Biochemist: One target arginine hydrogen-bonds to the backbone of the binder's very last residue. The target is a TetR/AcrR family transcriptional regulator C-terminal ligand-binding domain-containing protein, and its partner is an 88-residue minibinder.

The target sequence is MGGSEARRPKAGRPPDRQAGRAVRQAALQLMREKGYAGVSIAAIAARAGVARQTLYNRWPTKADLVLDAVFEETGRNAPALPGGAPPEGQAGLEAFLLQVLGHLQQDGDPLRALIAAAQHDPVFRDALRARFVLPRERIVTDLLIRAQARGEIAAHRDPGLLSQLVHGIFWYRLLNGQELDAALAREIAAEIFGR

The starting binder is SARNESNANIFYNMMVILRDSPDPDDQRAYRFAARMREKLLAGEIELDFDVSDASEDDFEDLVDEYGDDGDNEPVVDILYFYAAFIFI

Backbone model:
Amino acid sequence: MGGSEARRPKAGRPPDRQAGRAVRQAALQLMREKGYAGVSIAAIAARAGVARQTLYNRWPTKADLVLDAVFEETGRNAPALPGGAPPEGQAGLEAFLLQVLGHLQQDGDPLRALIAAAQHDPVFRDALRARFVLPRERIVTDLLIRAQARGEIAAHRDPGLLSQLVHGIFWYRLLNGQELDAALAREIAAEIFGR
Amino acid sequence: SARNESNANIFYNMMVILRDSPDPDDQRAYRFAARMREKLLAGEIELDFDVSDASEDDFEDLVDEYGDDGDNEPVVDILYFYAAFIFI
């Protein structure tokens, strides 16, 4: 018997999960209306119809809440990878980029807004870096390290720098309103694995 | 199966992200992801959904069944966050 409730019919979703969704939606609405600097915990609580203590129990800071809300919405639109074993090496990098670029092409404005907020708020910048920038960088760096171990990338090249080049290229396009299409994903992957 | 391999890779990516974090809740999520990956690759379990598109309820169910004792709300939140955000 897994925990005593595991075999009982499910009750409805716990109230804190329902409140969490309402709070995230309120944060997203206010972000779109006022930008990060104009959003407050009090305004989010009022818009969501919940007590402020409910927010502090789950999101210690405004940065945590805004990041959760924006990335929940953005992540819901990510296309699934094609079936079969996920590819390694160049094909793996291309597959990863197809997901990321496709998503940003459809709706890059939330990420642009988070980056803009980070330029004026060092606390938010550090949160964005820790919760978004570095995790994505680690995924790519790990893929490149494994490819290098197989001899697919020259031993003198730095996987961490290559990962930063990958991210720099599409952030440049994102911030300049340029296309983030499948061709770019292939071109980046080919460049990283070239020579 | 292809779905099991795809789901195992999502958990692997979570492990890569979480491995070196000093946060105790991140380490709980890391251990959960490692357990799920192992079970999926061994064929001990099969999920009828894609982890990358899973709901908070789906993660609640998984953590209730396969997770550690204690307050699992932070673990569910961490898994849900990284399942949704790794590909954006």

How do we judge its mutants?

Structural biologist: Each is ranked against the template, the best design so far. All structures and outcomes are computed predictions, untested by experiment.

Biochemist: I'm curious whether Val16→Leu/Phe81→Asn holds the target more firmly than the template does.

Structural biologist: No, far less firmly, by prediction. In the template, Val16 rests against target Arg138, Ile139 and Asp142, and Phe81 against target Asp68, Phe71 and Arg131. The mutant cannot be placed reliably. Crowding or loss of the ring could be responsible, but neither mutation is isolated.

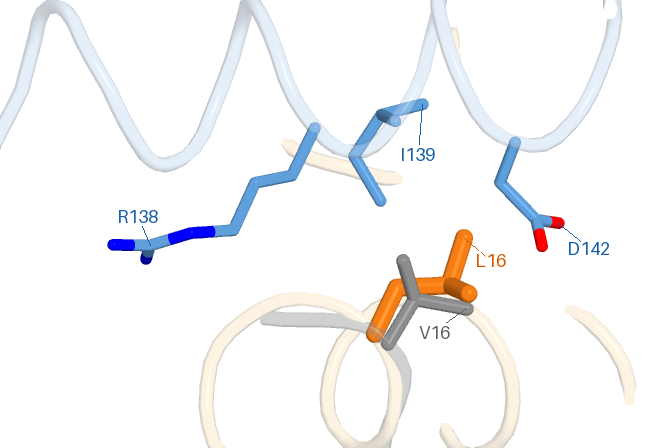
Val16→Leu laid onto the template's pose, with the old side chain gray, the new one orange, and target Arg138, Ile139 and Asp142 blue. Each close-up shows one of several predicted models, with close polar atoms joined by dashes; a bond that most other predictions lack is treated as absent in the text.

Biochemist: Any binding benefit from Ile88→Val?

Structural biologist: None; it's a large predicted liability. The binder's terminal isoleucine nestles against target Phe71, Thr74, Gly75 and His103, and its backbone bonds to that arginine, Arg136. Valine is just one carbon smaller, yet no convincing complex emerges, suggesting this hollow needs filling.

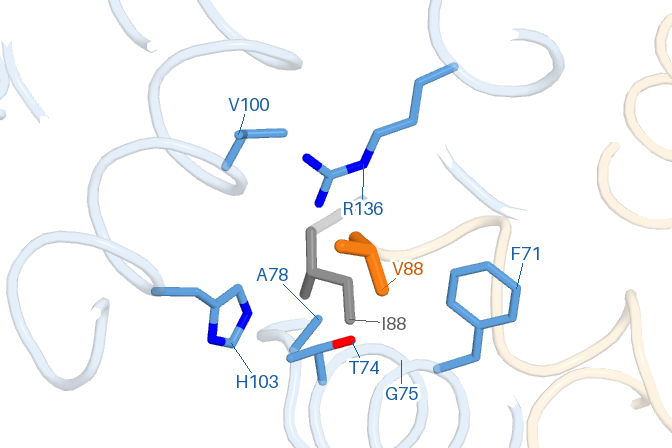
Ile88→Val among target Phe71, Thr74, Gly75, His103 and Arg136.

Biochemist: Glu56→Gln: keep or toss?

Structural biologist: Toss; modelled binding worsens sharply. Glu56, on the binder's third helix, forms salt bridges with target Arg13, Arg17, Arg21, Arg24 and Arg58. Glutamine is similar in shape but neutral, and leaves the docking uncertain, so the charge probably matters.

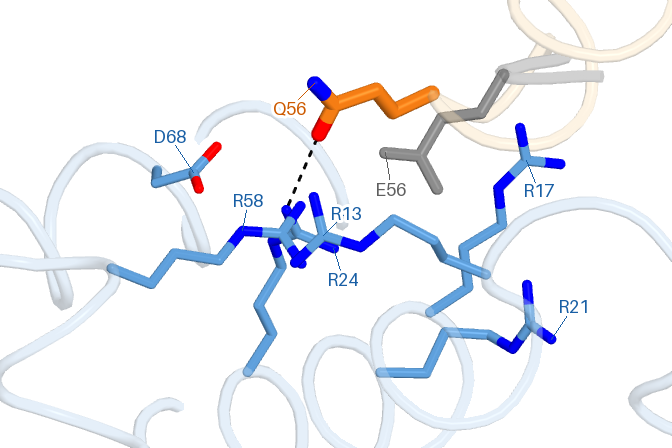
Glu56→Gln with target Arg13, Arg17, Arg21, Arg24 and Arg58.

Biochemist: Quick question: does Asp53→Lys make it bind better?

Structural biologist: Yes, predicted binding rises greatly. Asp53, in a binder loop, only grazes target Arg76, whereas lysine hydrogen-bonds to the backbone of target Gly75 and Ala78. Its amine may suit the carbonyls at that helix end. Binder Glu5 also gains contacts with target Gly84 and Ala85. This mutant becomes the template.

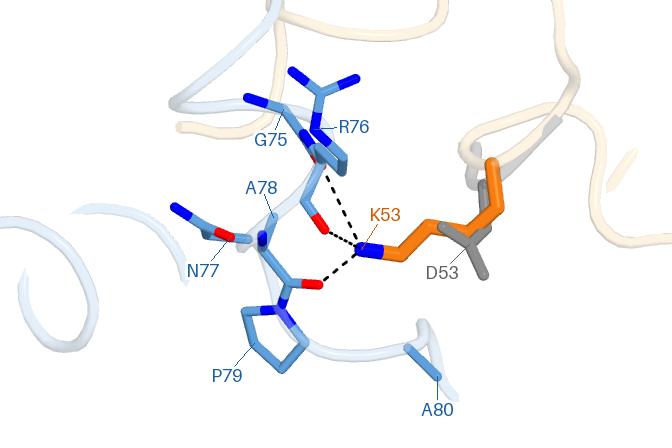
Asp53→Lys beside target Gly75, Arg76 and Ala78.

Biochemist: Does Asp77→Ala leave the target more firmly bound?

Structural biologist: No, the expected hold is much weaker. Asp77, on the binder's fourth helix, pairs with target Arg17 and Arg58. Alanine cannot make those salt bridges, and the mutant finds no dependable position.

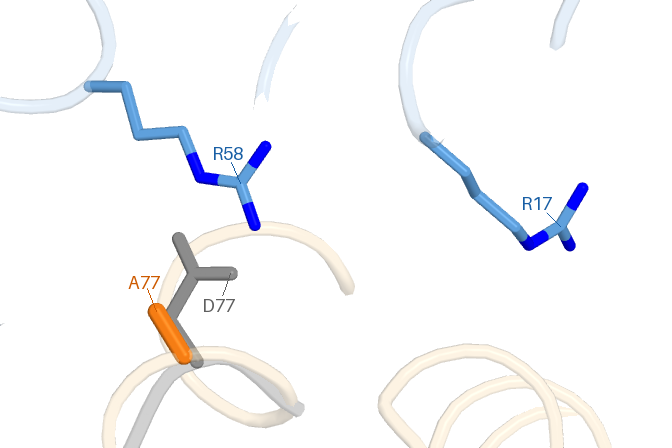
Asp77→Ala facing target Arg17 and Arg58.

Biochemist: Any benefit from Asp77→Leu?

Structural biologist: None; it's a heavy computed penalty. Leucine touches target Arg58 but loses the salt bridges, while binder Ala2 and Glu5 lose contacts along target Gly83 to Ala85. Together with alanine, this suggests that hydrophobic contact cannot replace the charge.

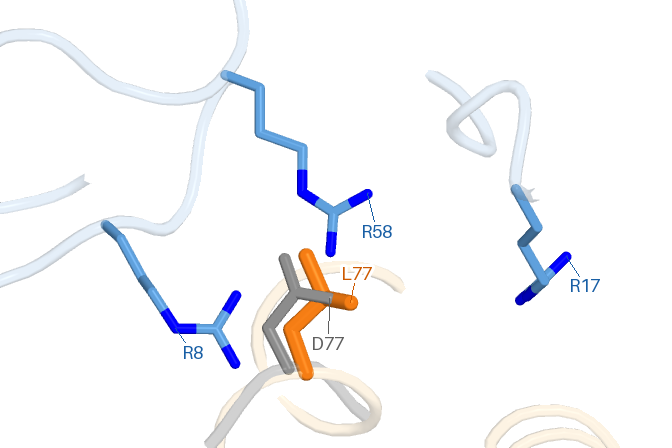
Asp77→Leu with target Arg8, Arg17 and Arg58.

Biochemist: Do we keep or toss Ala84→Arg?

Structural biologist: Keep; predicted binding improves, making this the template. Both side chains lie against target Gly75 from the binder's fourth helix. Elsewhere, binder Asp58 gains a salt bridge to target Arg7, and binder Glu56 no longer sits near the like-charged target Glu72, so the benefit may be indirect.

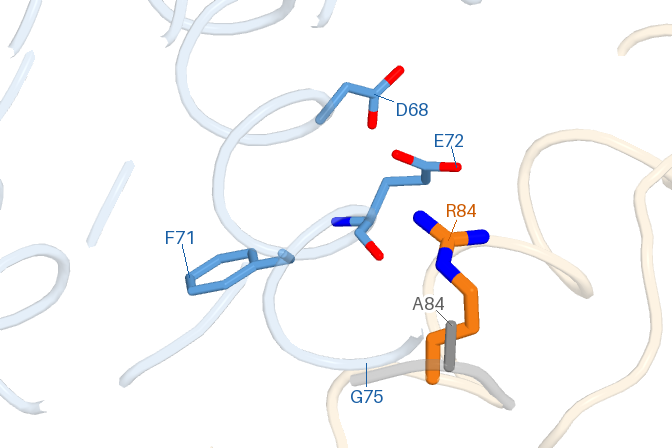
Ala84→Arg near target Asp68, Phe71, Glu72 and Gly75.

Biochemist: Does Asp48→Gln improve binding?

Structural biologist: No, modelled binding stays about the same. Asp48, in a binder loop, hydrogen-bonds to the backbone of target Arg7, while glutamine makes no lasting contact. That bond seems dispensable, and the template stands.

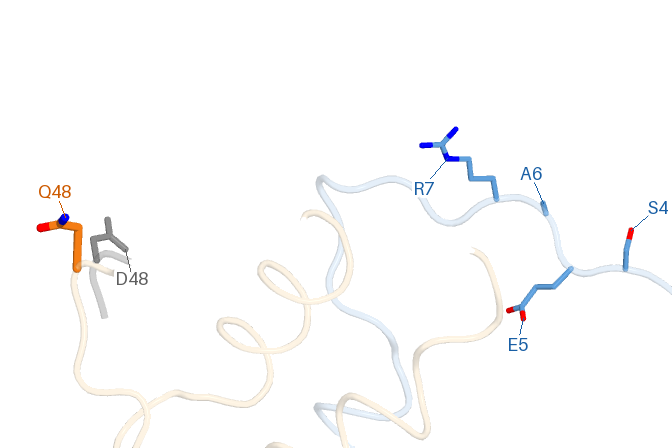
Asp48→Gln beside target Ser4, Glu5, Ala6 and Arg7.

Biochemist: I wonder whether Ala2→Leu gives a firmer hold.

Structural biologist: No, it's predicted to be about as firm. Ala2, on the binder's first helix, touches target Gly83 and shares a backbone hydrogen bond with Gly84. Leucine keeps both and adds packing against Gly84, but some salt bridges disappear elsewhere. Alanine stays.

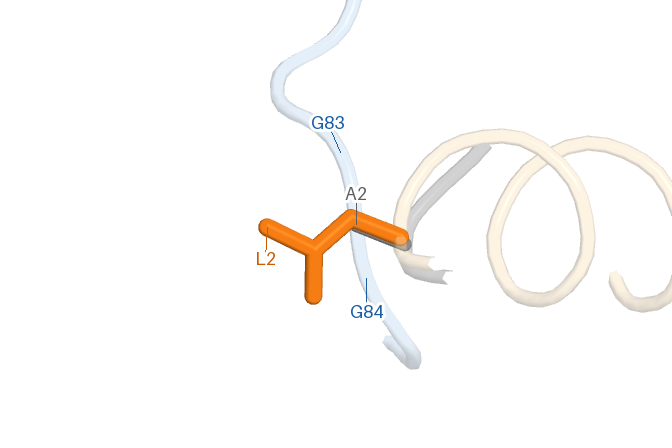
Ala2→Leu against target Gly83 and Gly84.

Biochemist: Is anything gained by the reversal, Lys53→Asp?

Structural biologist: No real benefit or harm is predicted. The bonds to the backbone of target Gly75, Arg76 and Ala78 vanish, and aspartate has no stable partner. Those contacts don't explain why lysine matters earlier but not here. Perhaps binder Arg84 now compensates. The template retains lysine.

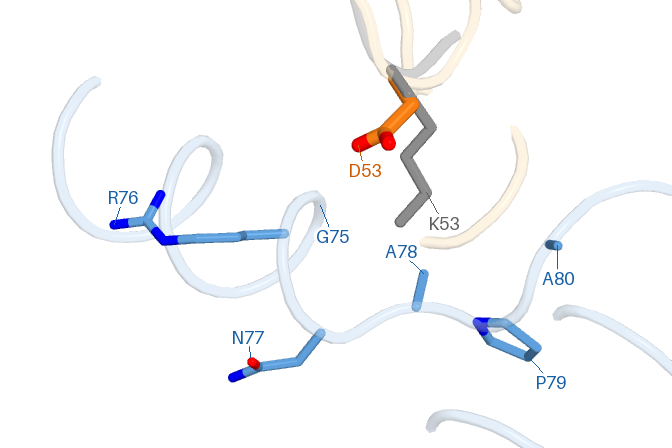
Lys53→Asp beside target Gly75, Arg76 and Ala78.

Biochemist: Ile17→Arg: keep or toss, for binding?

Structural biologist: Toss; computed binding falls steeply. Ile17, on the binder's first helix, covers target Pro135 and Ile139, with its backbone bonded to target Arg138. The mutant has no trustworthy placement, plausibly because it brings positive charge to a nonpolar patch flanked by arginines.

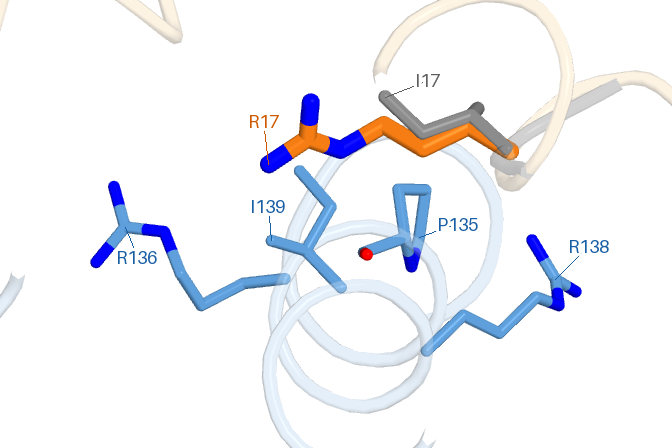
Ile17→Arg laid onto the template's pose, near target Pro135, Arg136, Arg138 and Ile139.

Biochemist: Does Glu5→Ala/Phe85→Met bind the target better?

Structural biologist: Yes, predicted binding goes up. On the binder's first helix, Ala5 still touches target Gly84 and Ala85, though without glutamate's hydrogen bond. On the fourth, Phe85 meets target Phe132 and Pro135, whereas methionine meets Phe71 and Phe132, keeping the backbone bond to target Arg136. A flexible chain may fit better between those rings, but neither mutation can be credited alone. Both enter the template.

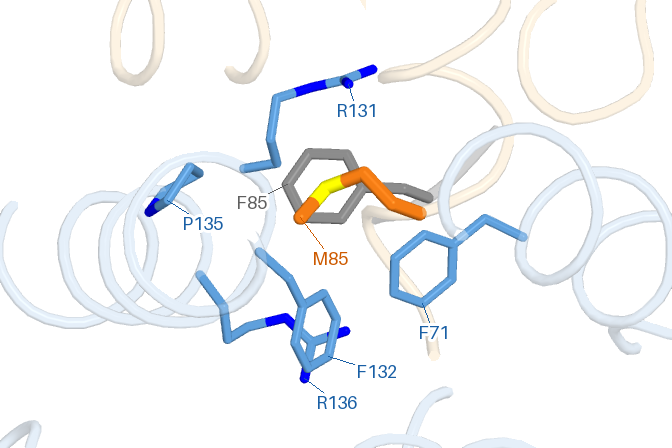
Phe85→Met among target Phe71, Phe132, Pro135 and Arg136.

Biochemist: Would Asp64→Tyr hold the target more tightly?

Structural biologist: No, about as tightly in the prediction. On the binder's third helix, a salt bridge to target Arg13 gives way to contact with target Lys10. It looks like an even trade, and the template is unchanged.

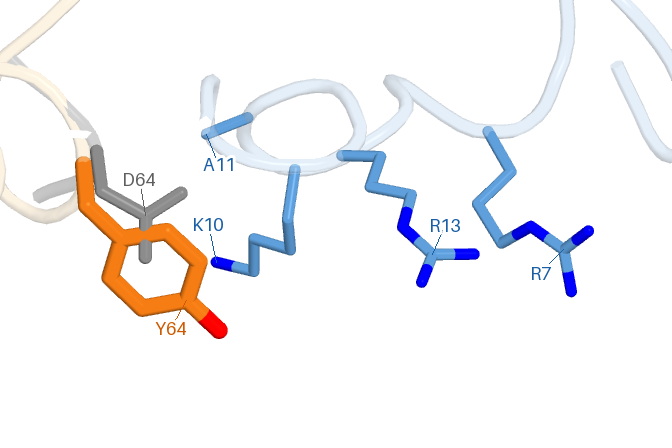
Asp64→Tyr near target Lys10 and Arg13.

Biochemist: Any binding advantage in Val16→Lys?

Structural biologist: None; it's a severe predicted setback. Binder Val16 sits against target Arg138 and Asp142. Lysine could in principle pair with the aspartate, but no well-defined complex results. Its length, or repulsion from the arginine, may be the obstacle.

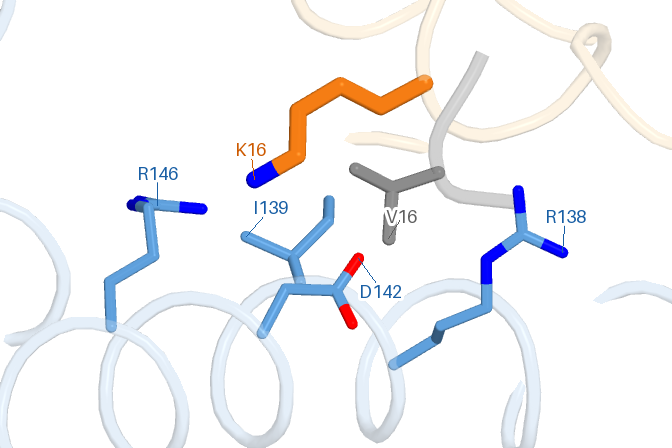
Val16→Lys with target Arg138, Ile139, Asp142 and Arg146.

Biochemist: Is Ile86→Leu one to keep or toss?

Structural biologist: Toss; expected binding is far worse. In the binder's fourth helix, both isomers touch target Ile139 and bond through their backbone to target Arg136. Binder Glu73 loses its salt bridge to target Arg58, but the contacts don't clearly explain so large a drop.

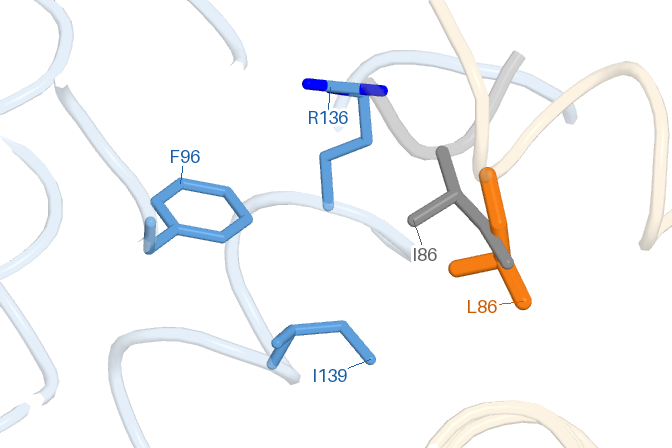
Ile86→Leu beside target Phe96, Arg136 and Ile139.

Biochemist: Briefly, does Asp64→Glu strengthen binding?

Structural biologist: No, predicted binding hardly changes. The longer acid lies against target Lys10 instead of pairing with target Arg13, much as tyrosine does. This binder position appears tolerant, and aspartate stays.

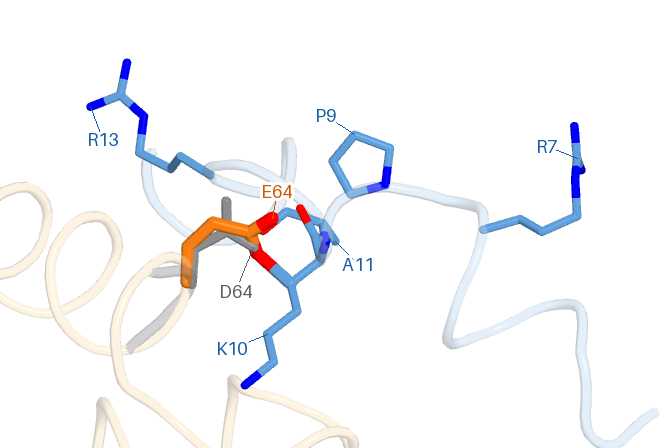
Asp64→Glu near target Lys10 and Arg13.

Biochemist: Which design ranks highest overall?

Structural biologist: The template carrying Glu5→Ala/Asp53→Lys/Ala84→Arg/Phe85→Met, which is predicted to bind far better than the start.

Its sequence is SARNASNANIFYNMMVILRDSPDPDDQRAYRFAARMREKLLAGEIELDFDVSKASEDDFEDLVDEYGDDGDNEPVVDILYFYARMIFI

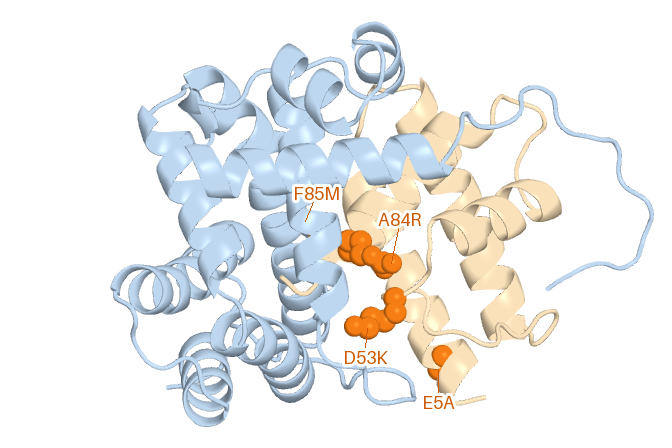
The final complex, with the target pale blue, the binder pale orange and the side chains that differ from the start as orange spheres.

Biochemist: So what does this target want from a binder?

Structural biologist: The predictions favor acids facing its arginine cluster, especially binder Glu56 and Asp77, combined with closely fitted nonpolar side chains. Binder Val16, Ile17 and Ile86 cover the target helix spanning Pro135 to Asp142, while binder Phe81, Met85 and Ile88 gather around target Phe71. The support for Phe81, and for Met85 with Ala5, comes only from paired mutations.

They also favor positive side chains near target Gly75, namely binder Lys53 and Arg84, although the lysine seems optional once the arginine is present. Binder positions 2, 48 and 64 tolerate the mutations tried. The predictions argue against neutralizing the two key acids, putting long positive side chains at binder positions 16 or 17, and assuming that leucine can replace Ile86 or valine can replace Ile88.